Biochemist: The target is a bacterial extracellular matrix binding protein, possibly just one domain: MLKSNLTEQIERGTTVAGVQGIQANAGTLNQAMNQLRQSIASKDATKSSEDYQDANADLQNAYNRAVSDAEGIISATNNPEMNPDTINQKASQVNSAKSALNGDEKLAAAKQTAKSDIGSLTDLNNAQRTAANAEVDHAQTCSGNSG

The starting design is a 74-residue minibinder: SSSSEEIAELEELIKEVEEAYEANKKILLQQLEEYPDNPQVKYLVDESIKEAKKELEANKKKIRKALKKAKKKN

In silico complex, binder last:
């Protein structure tokens, strides 16, 4: 009678299901942290890219903030982020901010403007115009396209 | 004499809860081997072992209280 009663109480406090839940949480946290690390793996290449360098300042700032938040989570050891949804949200914010960078679009627009400006110059012959347009097409940054 | 059987059962129950704790702790520590460079997993395992130890000591206290009562009868 006493052993039966205590055994019932004790066995309900420690279960195989409780340990299995902890194992699943470890797997979910590991996957979320791997996704977060992957989201910033190319951060130096992205910040060096034309797509970042010529992007609108607010888009650059959003990308920088998302990367900084991810780095804070990755570097924390004494009080780590334990919510996998928060970790996954930060990875999504990095990926979305990277996709929103518009420097390539702005470079293409600057090249079109520079070619239009060259087309307006009435003193150039065709060879001079062709050479100037080739210089515009060779440009790798918006500053190189300024006419 | 029937109290003697009750005492033996309660002493066996202490042993059973200690063995269950060690088995659960082993499974939890294996997560650190599976995910060795993950601070989230380390925190989860450390906190889980701490809670399991706290539960073990509470269970042993309940059993020892019942043991004392059973020894008083006989």
């Amino acid at each position: 009678m006493l052993k039966s009663n205590l055994t019932e109480q004790i066995e309900r406090g420690t279960t195989v299901a409780g340990v299995q839940g902890i194992q699943a949480n470890a797997g979910t946290l590991n996957q979320a942290m791997n996704q977060l690390r992957q989201s910033i793996a190319s951060k130096d290449a992205t910040k060096s890219s034309e797509d970042y360098q010529d992007a609108n300042a607010d888009l650059q700032n959003a990308y920088n903030r998302a990367v900084s938040d991810a780095e804070g989570i990755i570097s924390a050891t004494n009080n780590p982020e334990m919510n996998p949804d928060t970790i996954n949200q930060k990875a999504s914010q990095v990926n979305s901010a990277k996709s929103a960078l518009n420097g390539d679009e702005k470079l293409a627009a600057a090249k079109q403007t520079a070619k239009s400006d060259i087309g307006s110059l009435t003193d150039l012959n065709n060879a001079q115009r062709t050479a100037a347009n080739a210089e515009v097409d060779h440009a790798q940054t918006c500053s190189g396209n300024s006419g | 004499s029937s109290s003697s059987e009750e005492i033996a059962e309660l002493e066996e129950l202490i042993k059973e809860v200690e063995e269950a704790y060690e088995a659960n702790k082993k499974i939890l520590l294996q997560q650190l081997e599976e995910y060795p460079d993950n601070p989230q997993v380390k925190y989860l395992v450390d906190e889980s072992i701490k809670e399991a130890k706290k539960e073990l000591e509470a269970n042993k206290k309940k059993i020892r209280k019942a043991l004392k009562k059973a020894k008083k009868k006989n």

Where do they meet?

Structural biologist: Every structure and outcome here is computed, not measured. The binder's first helix runs along target K3, L6, I10, V19 and Q23. Its connecting loop reaches target N30, and its second helix returns from target M33, P80 and M82, past I22, to I10.

Biochemist: What do V17P, Y35H and I63Y do to the binder in the first round?

Structural biologist: They come out far behind in the prediction, with no reliable placement on the target. V17 and I63, on opposite helices, both met target I10, while the loop's Y35 covered target A26, G27 and N30. Proline may disrupt the first helix, but the changes aren't tested separately.

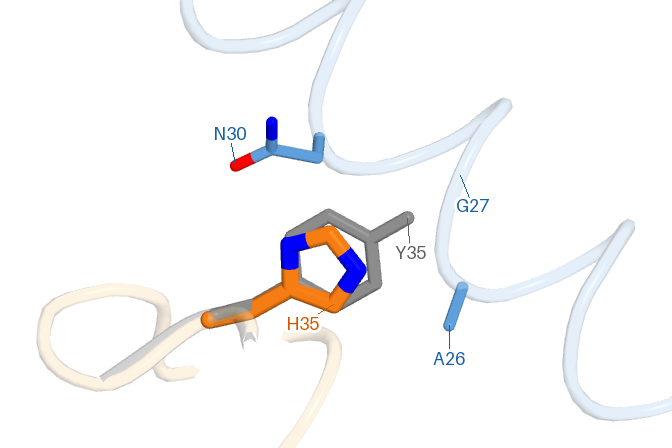
Y35H beside target A26, G27 and N30, with the old side chain gray, the new one orange and target residues blue. Throughout, dashed lines are the polar contacts of just the one model drawn; the text follows the consensus of the predictions, so the two can differ.

Biochemist: Next, Q31L in the first helix, with E47Q and E55Q in the second?

Structural biologist: These come out ahead and become the current lead. Q31 touched target Q23; leucine also reaches A26, plausibly a good nonpolar match. Position 55 trades a hydrogen bond to target T14's backbone for contact with E11 and G13. Position 47 stays uninvolved.

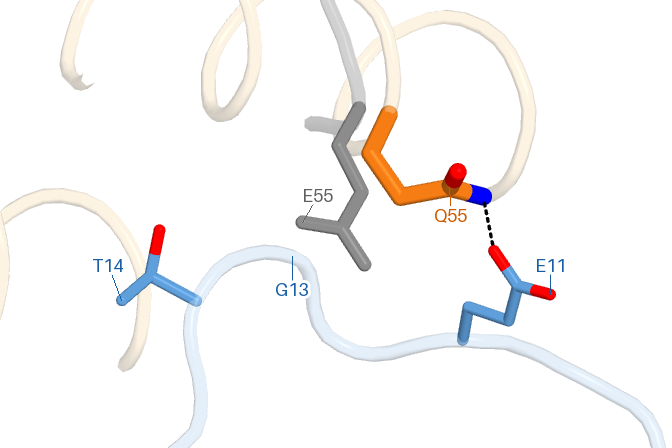
E55Q with target E11, G13 and T14.

Biochemist: And E6W, Q40Y and A52Q?

Structural biologist: The prediction puts them far behind, without a trustworthy complex. E6 met target L2, and A52 grazed T14. Q40, early in the second helix, nestled among target L29, M33, P80 and M82 and hydrogen-bonded to E81's backbone. Tyrosine may not fit there.

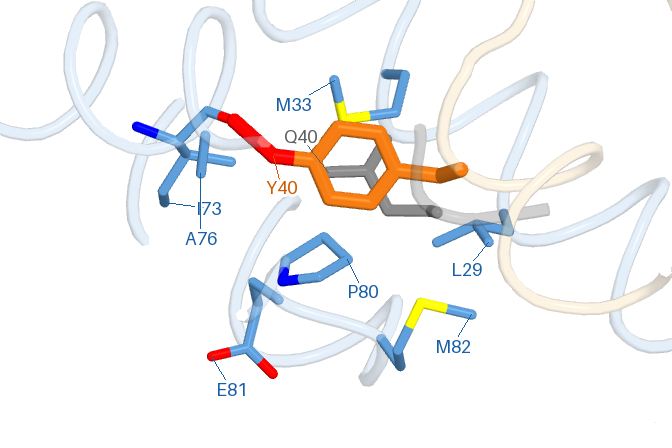
Q40Y amid target L29, M33, P80, E81 and M82.

Biochemist: What about A20K, N24D and I63V?

Structural biologist: They come out ahead, and all three join the current lead. K20 has no lasting contact, D24 keeps target V19 but loses a hydrogen bond to T14's backbone, and V63 only brushes L6 and I10. The gain may be indirect: binder V17, I27 and S48 pick up target I10, Q23 and I22, respectively.

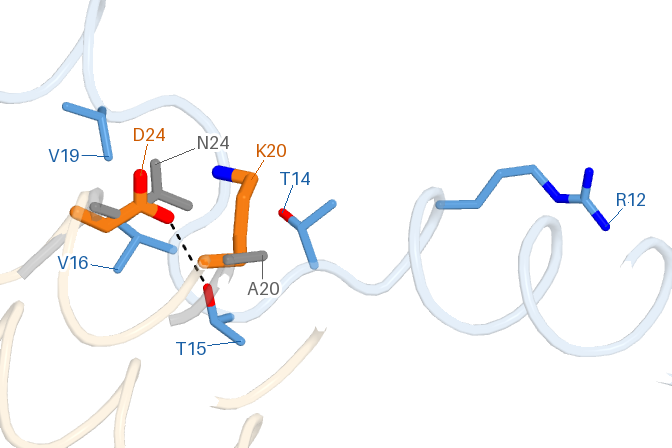
N24D and A20K near target R12, T14 and V19.

Biochemist: How do E12Q, V17I and N59D fare?

Structural biologist: About level, so the current lead stays. In the first helix, position 12 still skims target K3, and the larger I17 actually touches I10 less. In the second, aspartate meets target I10 as the similarly shaped asparagine did.

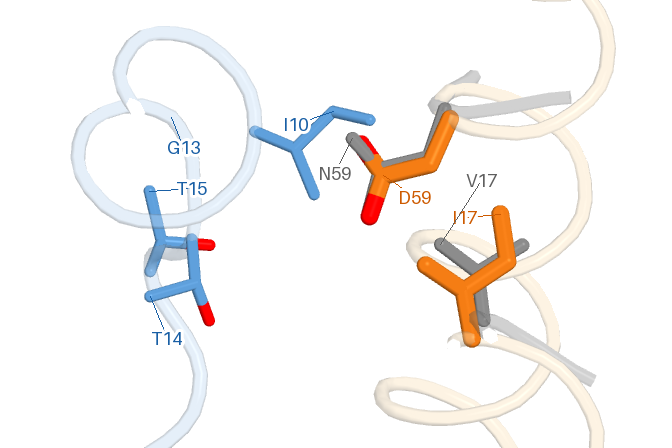
N59D and V17I around target I10.

Biochemist: Then L31F, Y43F and N59I?

Structural biologist: Far behind, and the binder has no dependable predicted position. L31 lay against target Q23 and A26, the second helix's Y43 against P80 and M82, and N59 against I10. All three replacements are hydrophobic, which evidently isn't enough; the culprit is unclear.

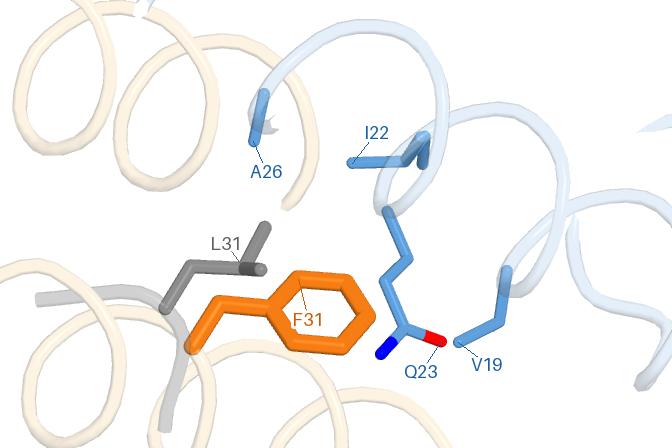
L31F with target V19, I22, Q23 and A26.

Biochemist: What of S48E, Q55M and K62F, all in the second helix?

Structural biologist: That round lands far behind. E48 still touches target I22 and F62 gains firmer contact with L6, but M55 lets go of T14 and T15, where glutamine sits in the current lead. Placing a charge beside nonpolar I22 could also be costly.

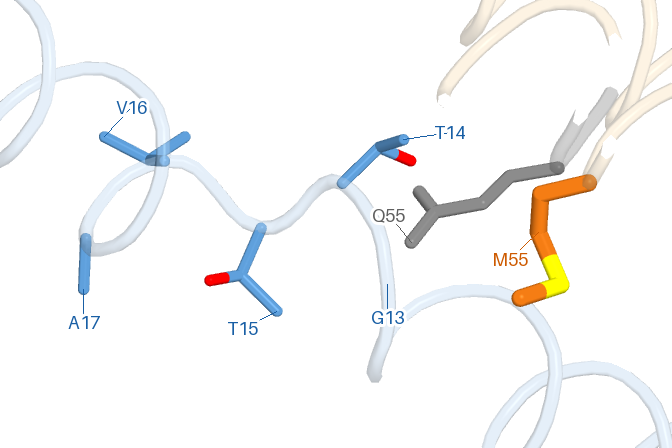
Q55M near target T14 and T15.

Biochemist: Suppose we take E12F, Q55E and N59Q?

Structural biologist: The prediction barely moves, so none is kept. F12 and E55 have no lasting target contact, while Q59 retains I10. Binder E9 swaps target K3 for a hydrogen bond to S4's backbone. Apparently, losing the contacts at 55 can be tolerated.

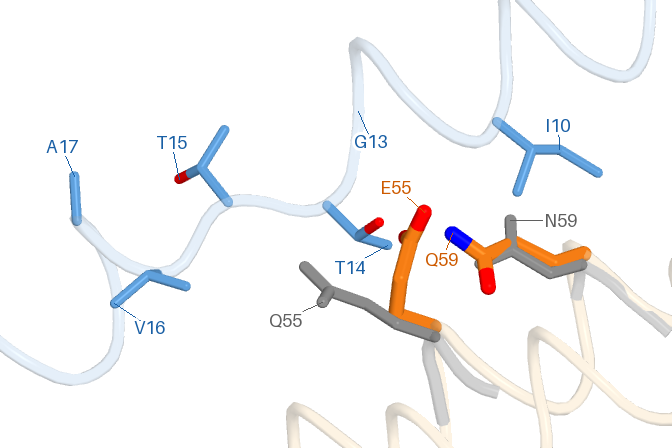
N59Q and Q55E near target I10, T14 and T15.

Biochemist: And E9A, L13Q and Q40H?

Structural biologist: Together they fall far behind. In the first helix, A9 loses target K3, and Q13 keeps I10 but exchanges L6 for a hydrogen bond to T7. H40 keeps glutamine's other neighbors but not its bond to target E81's backbone. Losing either that bond or leucine's nonpolar cover could matter.

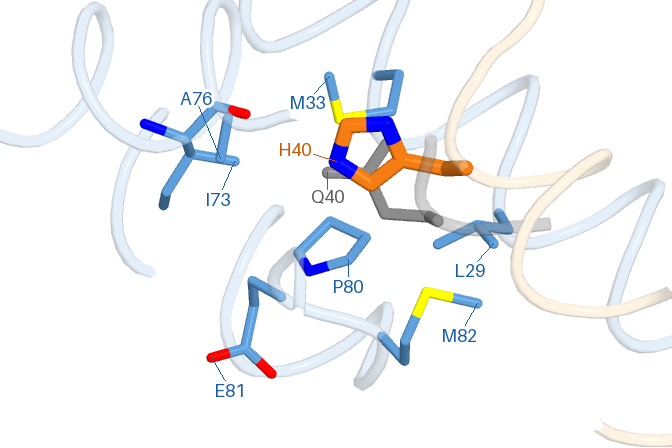
Q40H amid target L29, M33, P80, E81 and M82.

Biochemist: How about K62I, K68A and A70V, late in the second helix?

Structural biologist: This set comes out ahead and becomes the current lead. K62 grazed target L6; isoleucine brushes both L6 and Q9. V70 just reaches target L2, and position 68 stays clear. Elsewhere, binder L28 gains target V19, while E6 and V17 lose their contacts. Nonpolar groups may suit those target leucines, but such light contacts explain little.

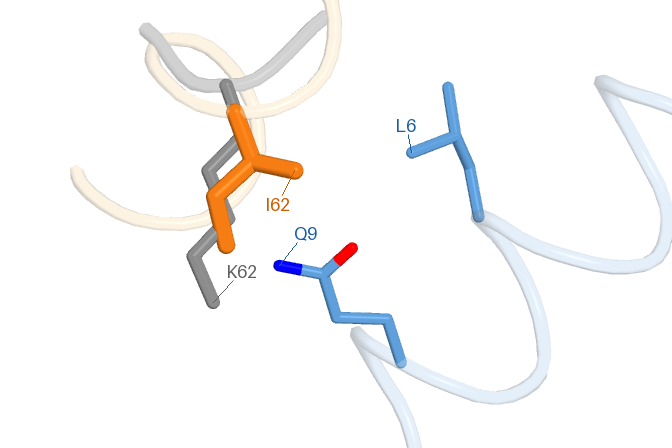
K62I beside target L6 and Q9.

Biochemist: What happens with E6D, E9D and K42E?

Structural biologist: They finish roughly even and aren't kept. D6 picks up target L2, D9 preserves contact with K3, and position 42 in the second helix stays out of the interface. Shorter acids seem acceptable at this end of the first helix.

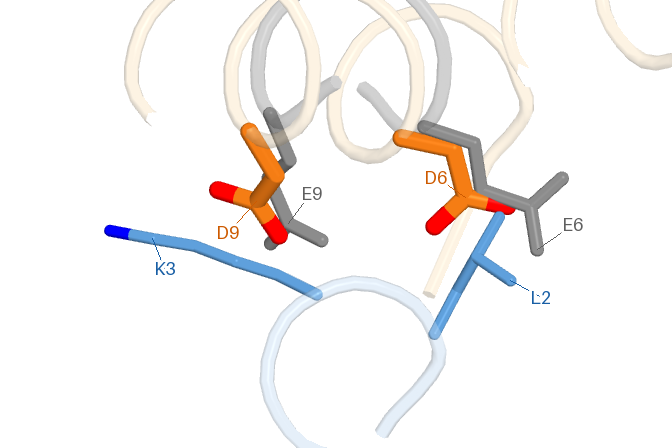
E9D and E6D beside target L2 and K3.

Biochemist: Now L31F, Y43L and S48G?

Structural biologist: They come out far behind in the prediction. F31 gains target V19 but leaves A26, L43 keeps P80 and M82, and G48 nearly loses I22. Binder L44 also shifts off target I22 toward L29 and M82. The central packing seems disturbed, and glycine may loosen the helix.

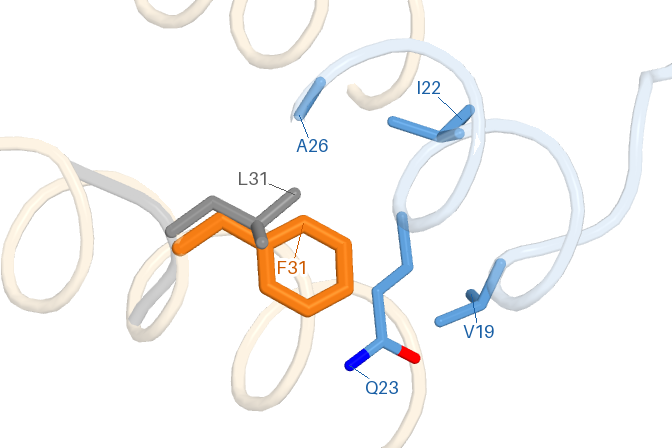
L31F with target V19, I22, Q23 and A26.

Biochemist: Where do E9Y, N59M and A66V land?

Structural biologist: Behind the current lead, despite new contacts. Y9 adds hydrogen bonds to target T7 and K3's backbone, M59 reaches T14 as well as I10, and the second helix's 66 moves from L6 to L2. However, binder E16 loses its salt bridge to target K3, and L13 loses K3 too, perhaps outweighing the additions.

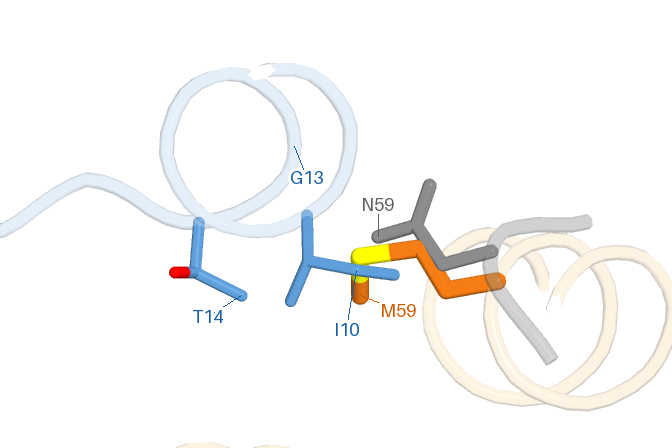
N59M near target I10 and T14.

Biochemist: What if L31Q, Q55E and I62K restore the starting residues?

Structural biologist: The design drops far behind. Q31 keeps target Q23 but gives up I22 and A26, E55 hydrogen-bonds to the backbone of T14 instead of T15, and K62 loses its light contacts. Since Q55E appeared in a level round, I suspect 31 or 62 matters more.

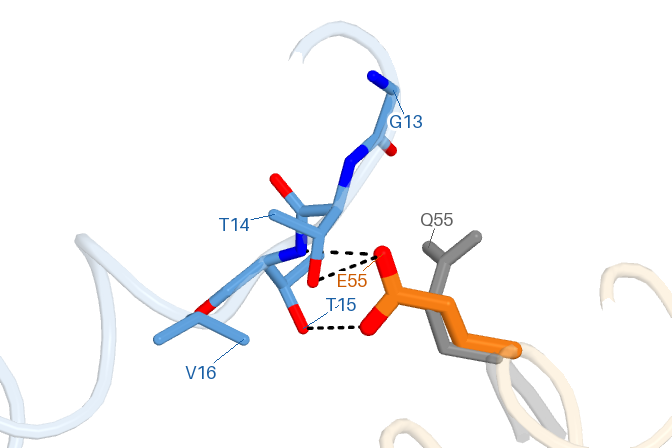
Q55E beside target T14 and T15.

Biochemist: And E9D, L28M and A52Q?

Structural biologist: Essentially a tie, leaving the current lead in place. D9 holds target K3. In the first helix, M28 keeps target I22 but drops V19, while Q52 opposite it grazes V19 and I22 as well as V16, possibly compensating.

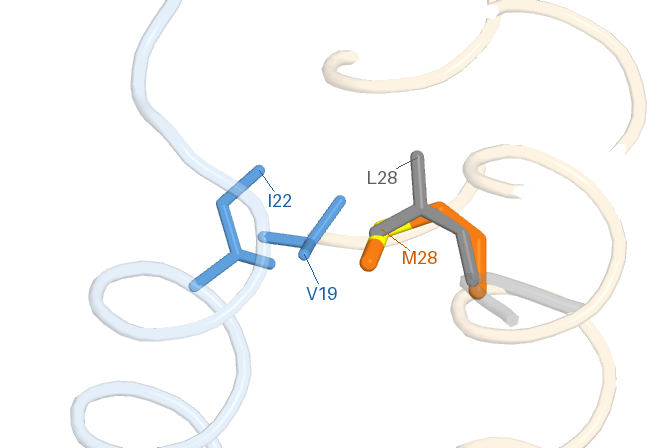
L28M with target V19 and I22.

Biochemist: What comes of E6Y, L44Q and A66V?

Structural biologist: The prediction places them far behind. Y6 gains target L2 and V66 settles against L6. But L44, in the second helix, spanned target I22, N25 and A26, and glutamine retains only I22. Binder S48 loses I22 too. A polar amide probably suits this largely nonpolar patch poorly.

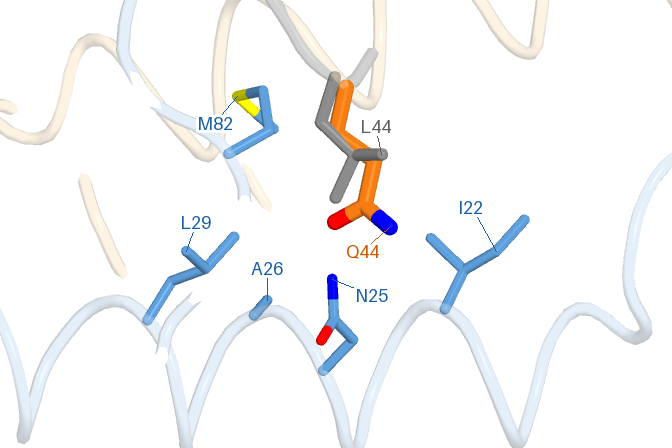
L44Q near target I22, N25 and A26.

Biochemist: How about E6L, L31W and E51L?

Structural biologist: They trail far behind, with no credible docked arrangement. E6 had no lasting contact and the second helix's E51 only skimmed target V16, whereas L31 fitted against I22, Q23 and A26. Tryptophan crowding that spot is my guess.

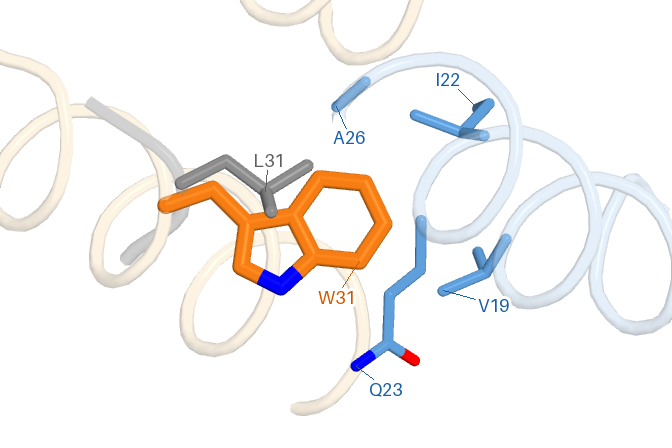
L31W with target V19, I22, Q23 and A26.

Biochemist: And D24N, N38T and A66K?

Structural biologist: They come out about even and aren't adopted. N24 keeps target V19, so aspartate's charge looks dispensable. In the loop, T38 preserves the hydrogen bond to target N30 and adds M33, while K66 leans on L6. Binder L28, L31 and P39 each lose a contact, perhaps offsetting that.

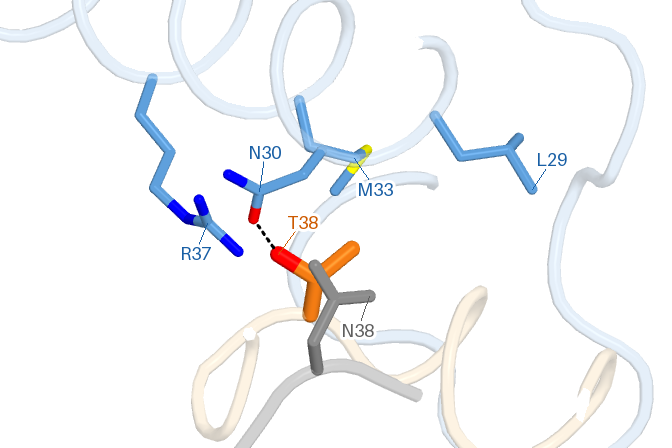
N38T near target N30 and M33.

Biochemist: Which design is best overall?

Structural biologist: The one from round ten, carrying A20K, N24D, Q31L, E47Q, E55Q, K62I, I63V, K68A and A70V. It comes out far ahead of the start, with a confidently predicted interface: SSSSEEIAELEELIKEVEEKYEADKKILLQLLEEYPDNPQVKYLVDQSIKEAKKQLEANKKIVRKALAKVKKKN

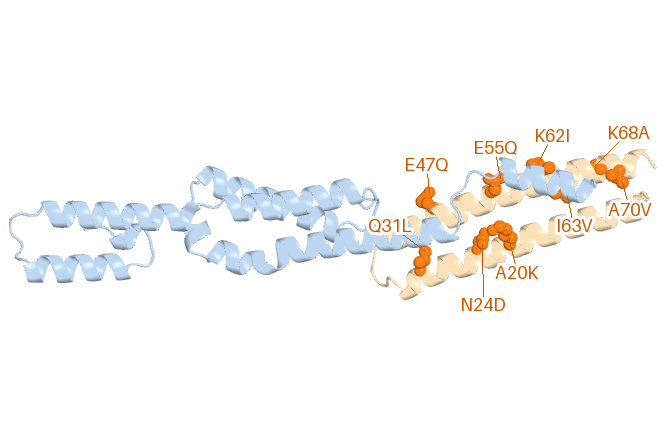
The whole final complex, target pale blue and binder pale orange, with side chains that differ from the start as orange spheres.

Biochemist: So what does this target want from a binder?

Structural biologist: Changes came in groups, so individual preferences are inferences. The predictions favor medium-sized nonpolar side chains at the center: binder L31 and L44 around target I22 and A26, with L28 and S48 alongside. At one end, they favor L13 over target L6 and I10, E16 paired with K3, and possibly isoleucine at 62.

At the other end, they favor Q40 bonding to target E81's backbone, Y43 against P80 and M82, Y35 over A26 and N30, and a hydrogen-bonding residue at 38. Polar residues seem to suit 55 and 59.

They argue against aromatics at 31, rings at 40, glutamine replacing the leucines at 13, 31 or 44, and proline or glycine within the helices. Extra contacts at the edges don't appear to repay disturbing this central fit.